# Fitting a minibinder to a sorbose-specific EIIB component

How do you grip a surface where greasy and polar groups sit side by side? Our site offers methionine, valine and alanine for hydrophobic contact, but among them lie threonines, arginines and backbone groups that need hydrogen-bond partners once water is displaced. It belongs to the sorbose-specific EIIB component of a sugar phosphotransferase system (PTS) from the Terrabacteria group.

Here is the target: MSVVMARIDNRLLHGIIVTQWAPVSGATRVMVIDDKVAGDEVLKSTMRMARPAGMAVSIISEETALKNFAAGKYDREKVFVIAKEPETMLHLVESGIELPSLIVGGSLVKEGGVQLTQRAYASAENVQSYKALIAHGVKVTAQFVPADKPVSVADLI

And here is our starting binder, 63 residues long: DDKLVYSETAYFEDGKIKLSVSLYKKSKEDVVLIYDENGKIIHEVKEKGISIKKAKKVFNLFL

Folding the sequences together gives this model.
């Protein structure tokens, strides 16, 4: 199992990842899966500068992530996966990648969504993806920083 | 050797320091440092050719 931590974060790789989550992840690689950032060299270059000390960084499309996992590229690594949407995580699980847990950290505030924490919302589509992930056996919790008490997303949706 | 060419401080609503950034131009590499409210370095970027604009973008990633 190469994925040791997975997180939903609308800012992807940013300060709290570097200072709080990466240090407790046990990971050797932080992987951002986002088609828009992966295709924009300026955004990619800027985000790469938030690389946690001592860790490799990948900023790649979903298609590239699925190919690389299937090819066994990360079989001897410990990967911290970050994406904006639970659908991305669901696609990883559906492809056969083991994802023991998922942390919902931050998402954009949207009217009519289900509020999971002060910083995290789930649209109706997100809720279906979280339910599917839970049905696959993924432990889904909501937590902004490690010091917060984690809340089971199953209890909120 | 070290030349400070840019710095910025961000504050909480009550006026207390939240984070700071410094950009140093050094002989072999430029260095961006991010500091916490106590002045402790919490992040460092070393590479050639870091512009002030890039340093501001890195700072924004931590805000």
């Amino acid at each position: 199992m190469s994925v040791v931590m997975a997180r939903i974060d609308n800012r992807l790789l940013h300060g709290i990842i570097v200072t709080q989550w990466a240090p407790v992840s046990g990971a050797t690689r932080v992987m951002v899966i986002d088609d828009k950032v992966a295709g924009d060299e300026v955004l990619k270059s800027t985000m790469r500068m938030a690389r946690p000390a001592g860790m490799a960084v990948s900023i790649i499309s979903e298609e590239t992530a699925l190919k690389n996992f299937a090819a066994g590229k990360y079989d001897r690594e410990k990967v911290f996966v970050i994406a904006k949407e639970p659908e991305t995580m669901l696609h990883l699980v559906e492809s056969g990648i083991e994802l023991p847990s998922l942390i919902v950290g931050g998402s954009l505030v949207k009217e009519g969504g289900v509020q999971l924490t002060q910083r995290a919302y789930a649209s109706a589509e997100n809720v279906q993806s979280y339910k599917a992930l839970i049905a696959h056996g993924v432990k889904v919790t909501a937590q902004f920083v490690p010091a917060d008490k984690p809340v089971s997303v199953a209890d909120l949706i | 050797d070290d030349k400070l060419v840019y710095s910025e401080t961000a504050y909480f609503e009550d006026g207390k320091i939240k984070l700071s950034v410094s950009l140093y131009k050094k002989s072999k590499e430029d260095v961006v440092l991010i500091y916490d409210e106590n002045g402790k370095i919490i992040h460092e970027v070393k590479e050639k050719g870091i512009s002030i604009k890039k340093a501001k973008k890195v700072f924004n990633l931590f805000l």

Every structure and every shift in binding that follows is a computer prediction rather than an experimental observation.

The binder starts out using its fourth strand and its helix. From the strand, Ile42 meets target Thr19, His43 meets target Val18, Met49 and Ala50, and Val45 rests against target Met49. The helix runs past target Thr46 and Met49 and ends with Asn60, Leu61 and Phe62, near target Arg11, Gly15 and Val18. Each variant is made from the best design so far, the current lead, and compared with it. Changes always refer to the binder.

## His43Phe and Leu63Tyr

With His43Phe and Leu63Tyr, predicted binding is sharply reduced. Binder His43 hydrogen-bonds to the backbone of target Met49, while loop residue Leu63 only grazes target Arg11. Phenylalanine's ring cannot make that bond, which may matter, but the variant has no reliable bound arrangement to inspect.

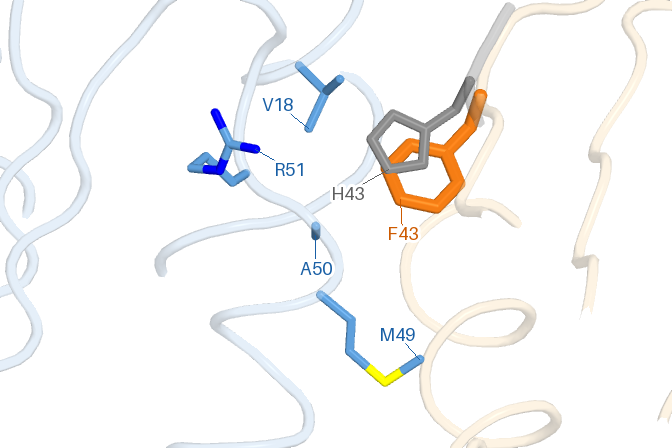
His43Phe is shown with the old side chain in gray, the new one in orange, and target Val18, Met49, Ala50 and Arg51 in blue. The close-ups each come from a single predicted structure, whose polar contacts are dashed; a bond that most other predictions lack is treated as absent in the text.

## Val45Ser, Leu61Phe and Leu63Pro

Combining Val45Ser, Leu61Phe and Leu63Pro is predicted to be very damaging. Serine offers target Met49 less hydrophobic surface, phenylalanine needs more room beside target Thr46, and proline restricts the binder's tail. Any of these could contribute, and the binder's placement becomes uncertain.

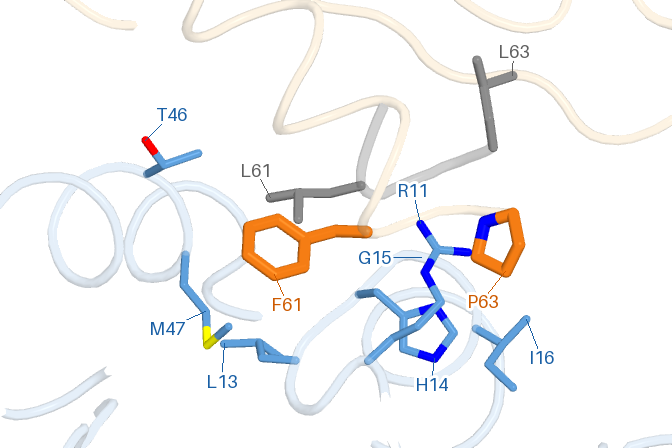
Leu61Phe and Leu63Pro are overlaid on the earlier pose, near target Arg11, His14, Gly15 and Thr46.

## Lys54Glu

When Lys54Glu reverses a charge on the helix, predicted binding is improved. Glutamate keeps the contact with target Met49 but loses lysine's hydrogen bond to target Ser45, and binder Ile50 also leaves Met49. Those losses do not explain a gain; perhaps a negative charge eases repulsion in this lysine-rich helix. This variant becomes the current lead.

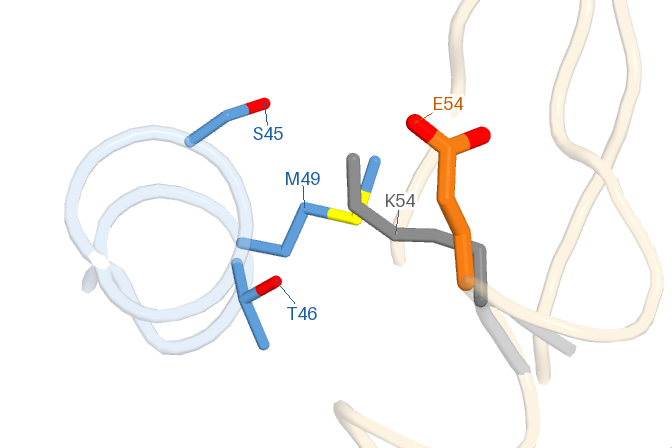
Lys54Glu appears beside target Ser45, Thr46 and Met49.

## Val45Leu, Val58Ala and Leu63Val

Together, Val45Leu, Val58Ala and Leu63Val are expected to reduce affinity greatly. Both original valines touch target Met49, one from the strand and one from the helix. Enlarging the first while shrinking the second may spoil that fit, although no dependable complex emerges to check this.

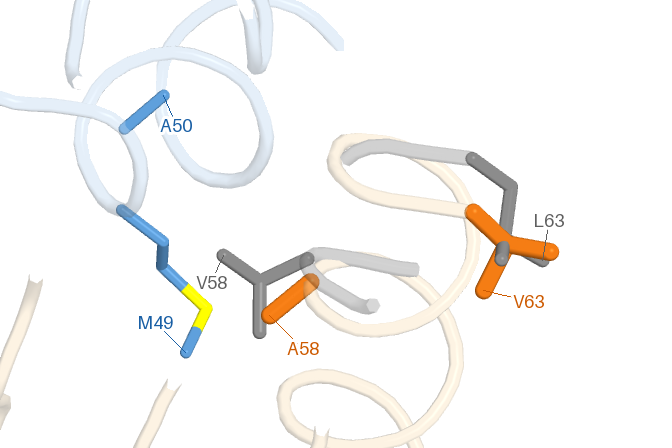
Val58Ala and Leu63Val are drawn with target Met49 and Ala50.

## His43Tyr

His43Tyr, on its own, is predicted to be severely damaging. The binder can no longer be placed with confidence, and this time we know which change is responsible. Histidine lies against target Val18 and Ala50 while bonding to the Met49 backbone. Tyrosine can also donate a hydrogen bond, but its longer reach probably puts the donor out of position.

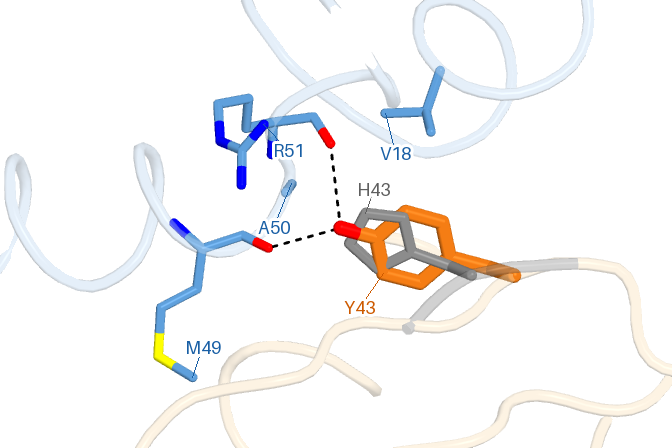
His43Tyr is seen with target Val18, Met49, Ala50 and Arg51.

## His43Met, Glu54Arg and Leu61Lys

After His43Met, Glu54Arg and Leu61Lys, predicted binding falls steeply. The strand loses its hydrogen-bonding ring, position 54 turns positive again, and a charge replaces the leucine lying against target His14 and Thr46. Each is a plausible cost, but we have no trustworthy pose and cannot separate them.

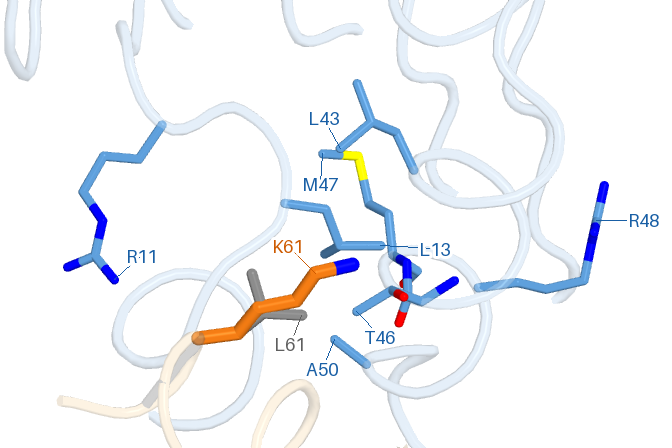
Leu61Lys is superimposed on the earlier pose, among target Arg11, Leu13, Thr46 and Met47.

## Ile42Val, Asn60Thr and Leu61Trp

The set Ile42Val, Asn60Thr and Leu61Trp is expected to weaken binding substantially. In the current lead, Ile42 touches target Thr19, and the backbones of Asn60 and Leu61 hydrogen-bond to target Arg11. A branched threonine or bulky tryptophan could distort this helix end, though the variant's geometry remains unresolved.

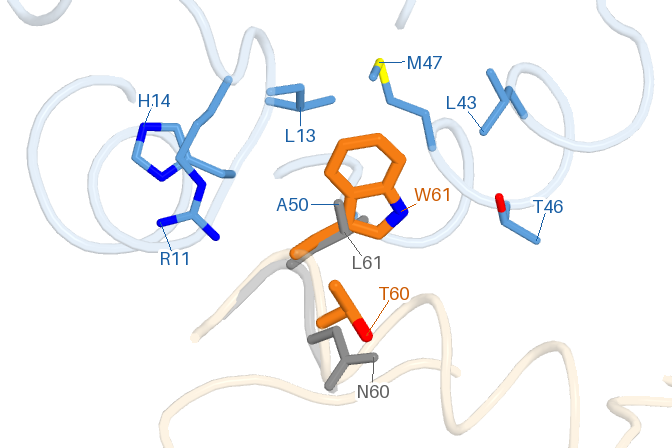
Leu61Trp and Asn60Thr appear with target Arg11, His14, Thr46 and Met47.

## Glu47Leu and Lys57Arg

Pairing Glu47Leu with Lys57Arg leaves predicted binding much reduced. Strand position 47 hardly reaches target Met49 with either side chain. On the helix, lysine rests on target Thr46, whereas arginine only brushes it and target Val42.

Binder Phe62 gains contact with target Ala50, but binder His43 loses both Ala50 and its bond to Met49, and binder Glu54 slips off Met49. The pair seems to shift the wider interface.

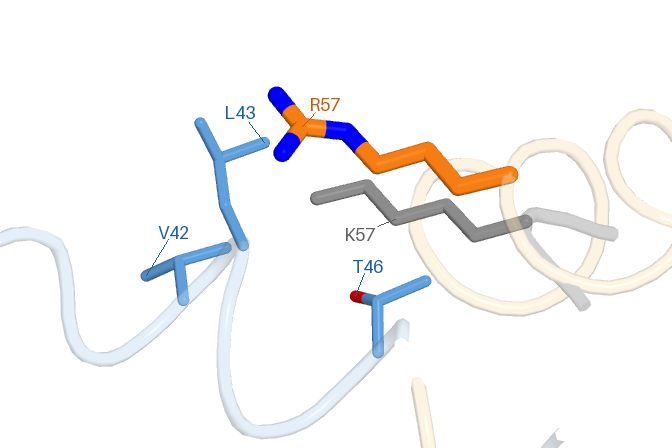
Lys57Arg is drawn beside target Val42, Leu43 and Thr46.

## Glu54Met, Leu61Ala and Phe62Met

For Glu54Met, Leu61Ala and Phe62Met, the prediction is a large loss of affinity. Alanine removes most of the side chain facing target His14 and Thr46, and methionine replaces the ring covering target Gly15, Val18 and Thr19. No convincing pose results, possibly because too little hydrophobic surface remains there, though the charge at 54 is gone too.

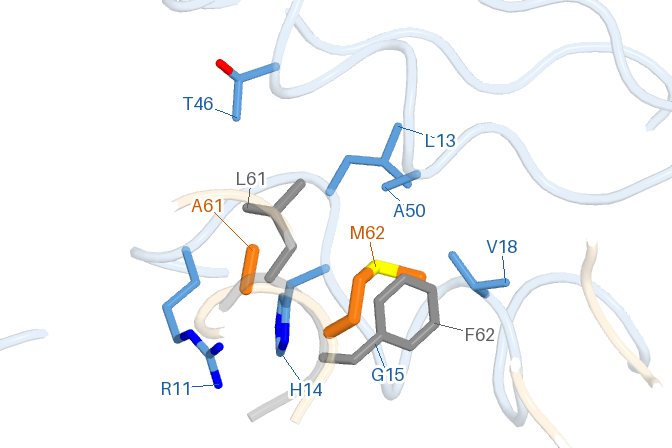
Leu61Ala and Phe62Met are shown near target His14, Gly15, Val18 and Thr46.

## Val58Leu

Val58Leu is predicted to be tolerated, with binding essentially unchanged. From the helix, valine touches target Met49, and the longer leucine reaches target Ala50 as well. There seems to be room, but added contact brings no clear benefit, so the current lead keeps valine.

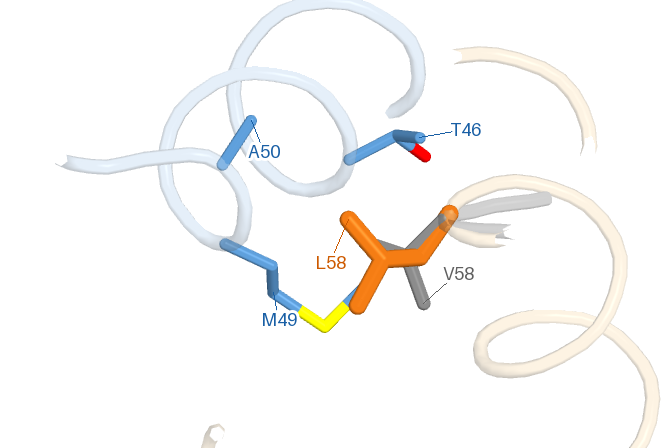
Val58Leu appears alongside target Thr46, Met49 and Ala50.

## Glu54Met, Asn60Phe and Phe62Ile

Introducing Glu54Met, Asn60Phe and Phe62Ile strongly reduces predicted binding. Binder Met54 adds contact with target Thr46, and Phe60 retains the backbone bond to target Arg11. Binder Ile62 keeps target Gly15 and Val18 but trades Thr19 for Ala50, while binder Ile42 also loses Thr19. Uncovering that threonine may be part of the cost.

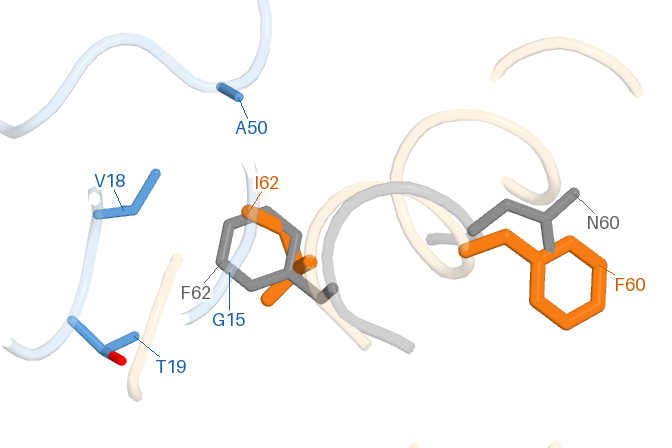
Phe62Ile and Asn60Phe are drawn with target Gly15, Val18, Thr19 and Ala50.

## Ile17Lys and Val58Leu

Ile17Lys together with Val58Leu is expected to enhance affinity. Binder Leu58 again spans target Met49 and Ala50, while binder Glu54 and Lys57 loosen their contacts with target Met49 and Thr46. Loop position 17 has no lasting contact with the target before or after.

Since Val58Leu alone is neutral, the comparison points to Ile17Lys, at least in leucine's company. Perhaps a polar residue suits that loop better. Both changes enter the current lead.

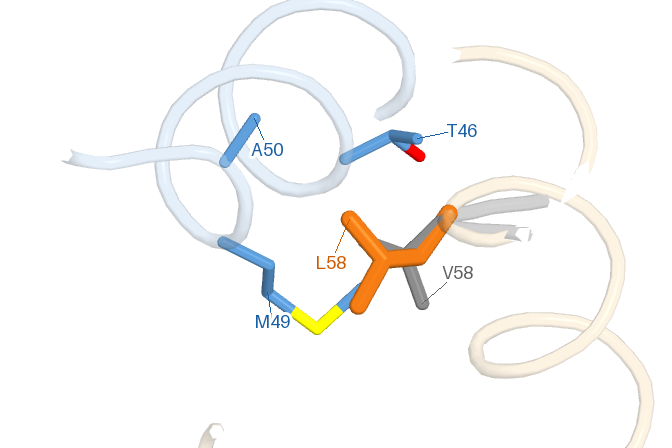
Val58Leu is shown against target Thr46, Met49 and Ala50.

## Phe12Ser, Lys53Glu and Lys57Ala

The combination of Phe12Ser, Lys53Glu and Lys57Ala is predicted to be advantageous. Small, helix-friendly Ala57 settles against target Thr46, which lysine only skims in the current lead. Positions 12, in a loop, and 53, on the helix, make no persistent target contact, yet binder Asp14 gains a salt bridge to target Arg119.

A less positive binder may approach this arginine-bearing site more easily, but no single change can take the credit. We carry all three forward.

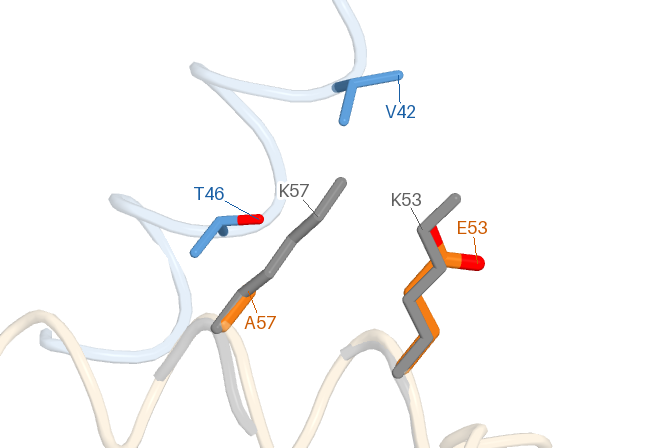
Lys57Ala and Lys53Glu appear with target Val42 and Thr46.

## Glu54Lys, Leu58Glu and Leu63Phe

With Glu54Lys, Leu58Glu and Leu63Phe, expected affinity drops sharply. The variant undoes a favorable charge reversal and puts a carboxylate where leucine covers target Met49 and Ala50. Burying that charge would probably be costly, although the bound arrangement is too uncertain to tell.

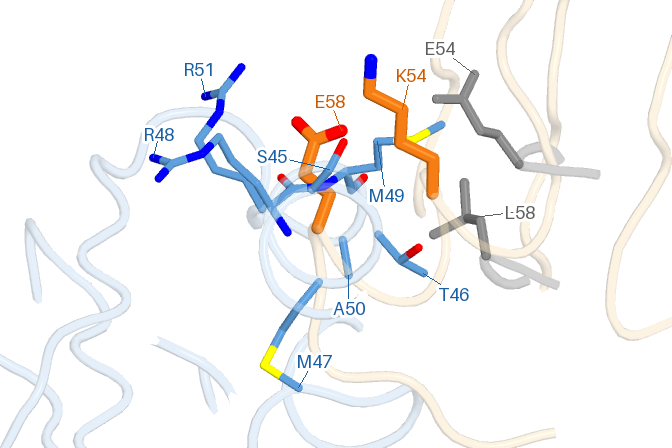
Leu58Glu and Glu54Lys are laid over the earlier pose, beside target Ser45, Thr46, Met49 and Ala50.

## Glu54Leu

Glu54Leu alone reduces predicted binding. Glutamate makes only glancing contact with target Ser45 and Met49, whereas leucine sits against Met49, so contacts do not account for the loss. Glutamate now outperforms both lysine and leucine in single changes, suggesting that its charge matters more than packing here.

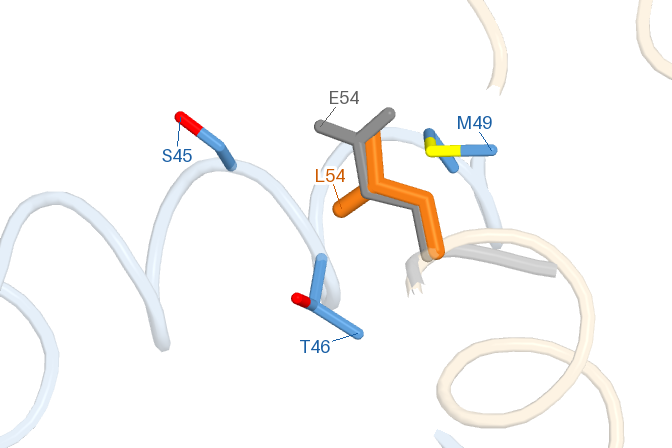
Glu54Leu is drawn next to target Ser45, Thr46 and Met49.

## Leu61Tyr

Leu61Tyr is predicted to be highly damaging. Tyrosine keeps the contacts with target His14 and Thr46 and the backbone bond to target Gly15. It also reaches target Met47, and binder Ile50 returns to target Met49. However, the backbone bond from position 61 to target Arg11 disappears, suggesting that the larger ring displaces the helix end.

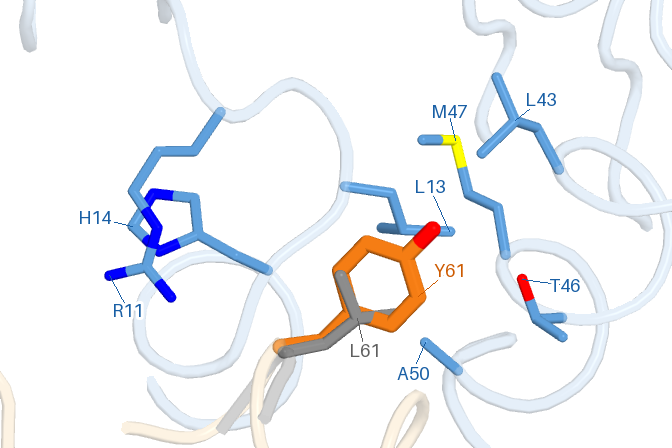
Leu61Tyr sits among target Arg11, His14, Thr46 and Met47.

## Val45Ile and Leu61Asp

Val45Ile plus Leu61Asp is expected to cut affinity drastically. Isoleucine adds a little bulk beside target Met49, while aspartate brings charge into leucine's place against target His14 and Thr46. Chemistry makes aspartate the likelier cause, but it is not tested alone, and no credible pose emerges.

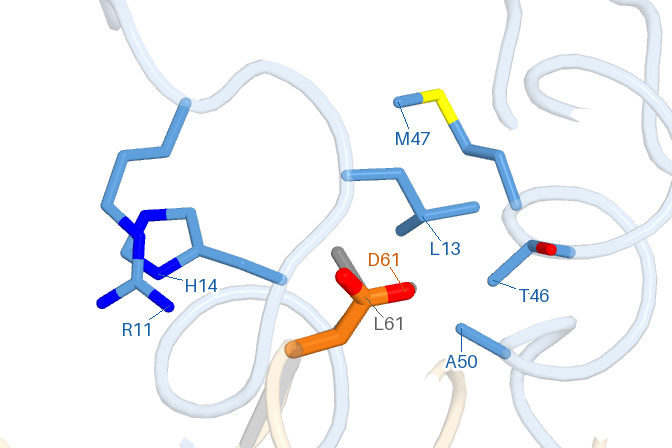
Leu61Asp is placed on the earlier pose, near target Arg11, His14, Thr46 and Met47.

## Val45Ala, Leu61Met and Phe62Leu

Under Val45Ala, Leu61Met and Phe62Leu, predicted binding is greatly reduced. Locally, little looks amiss. Binder Ala45 still touches target Met49, now joined by binder Glu47 and Ile50. Binder Met61 keeps its backbone bonds and adds target Leu13 and Met47, and Leu62 adds target His14.

Elsewhere, binder Asp14, Ile42 and Ala57 lose their respective target partners, Arg119, Thr19 and Thr46. Those losses may outweigh the new hydrophobic contacts.

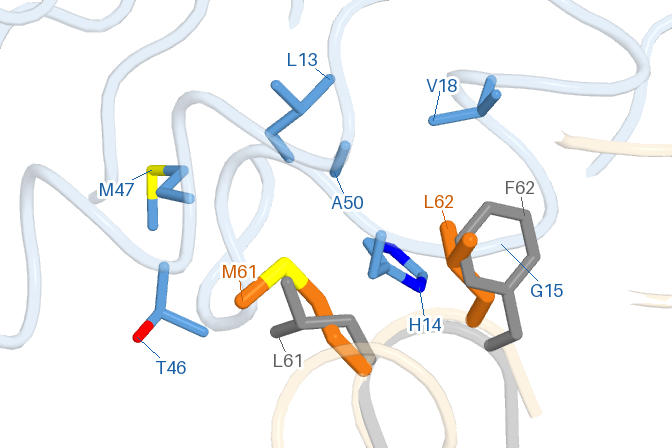
Leu61Met and Phe62Leu are shown with target Leu13, His14, Gly15, Val18 and Met47.

## What this target wants from a binder

The best design overall carries Phe12Ser, Ile17Lys, Lys53Glu, Lys54Glu, Lys57Ala and Val58Leu. Its predicted binding is greatly improved over the start, and its interface is modelled with confidence.

Here is its sequence: DDKLVYSETAYSEDGKKKLSVSLYKKSKEDVVLIYDENGKIIHEVKEKGISIEEAKALFNLFL

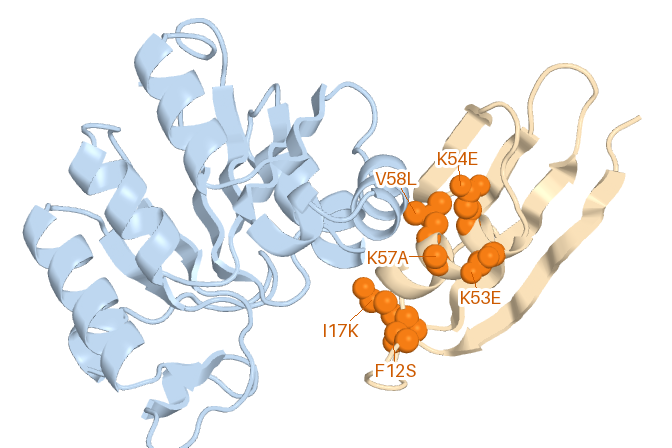
The final complex shows the target in pale blue, the binder in pale orange, and side chains that differ from the start as orange spheres.

The predictions favor keeping binder His43, which combines contact with target Val18 and Ala50 with a bond to the Met49 backbone. They also favor binder Leu61, fitted against target His14 and Thr46, with the helix-end backbone bonded to target Arg11 and Gly15. Tyrosine is strongly disfavored at both positions. Binder Phe62, over target Gly15 and Val18, also looks worth keeping, though it is only ever changed in combination.

Around these, the favored design places nonpolar side chains: Ile42 on target Thr19, Val45 and Leu58 on target Met49, and a small Ala57 on target Thr46. Its useful charges appear to lie at the edges and beyond, with Glu54 on the helix, Lys17 in a loop and Asp14 paired with target Arg119. The predictions argue against extra bulk at 61 and, more tentatively, against charge at 58 or 61, or hydrophobic contact gained at the expense of the backbone bonds and salt bridge.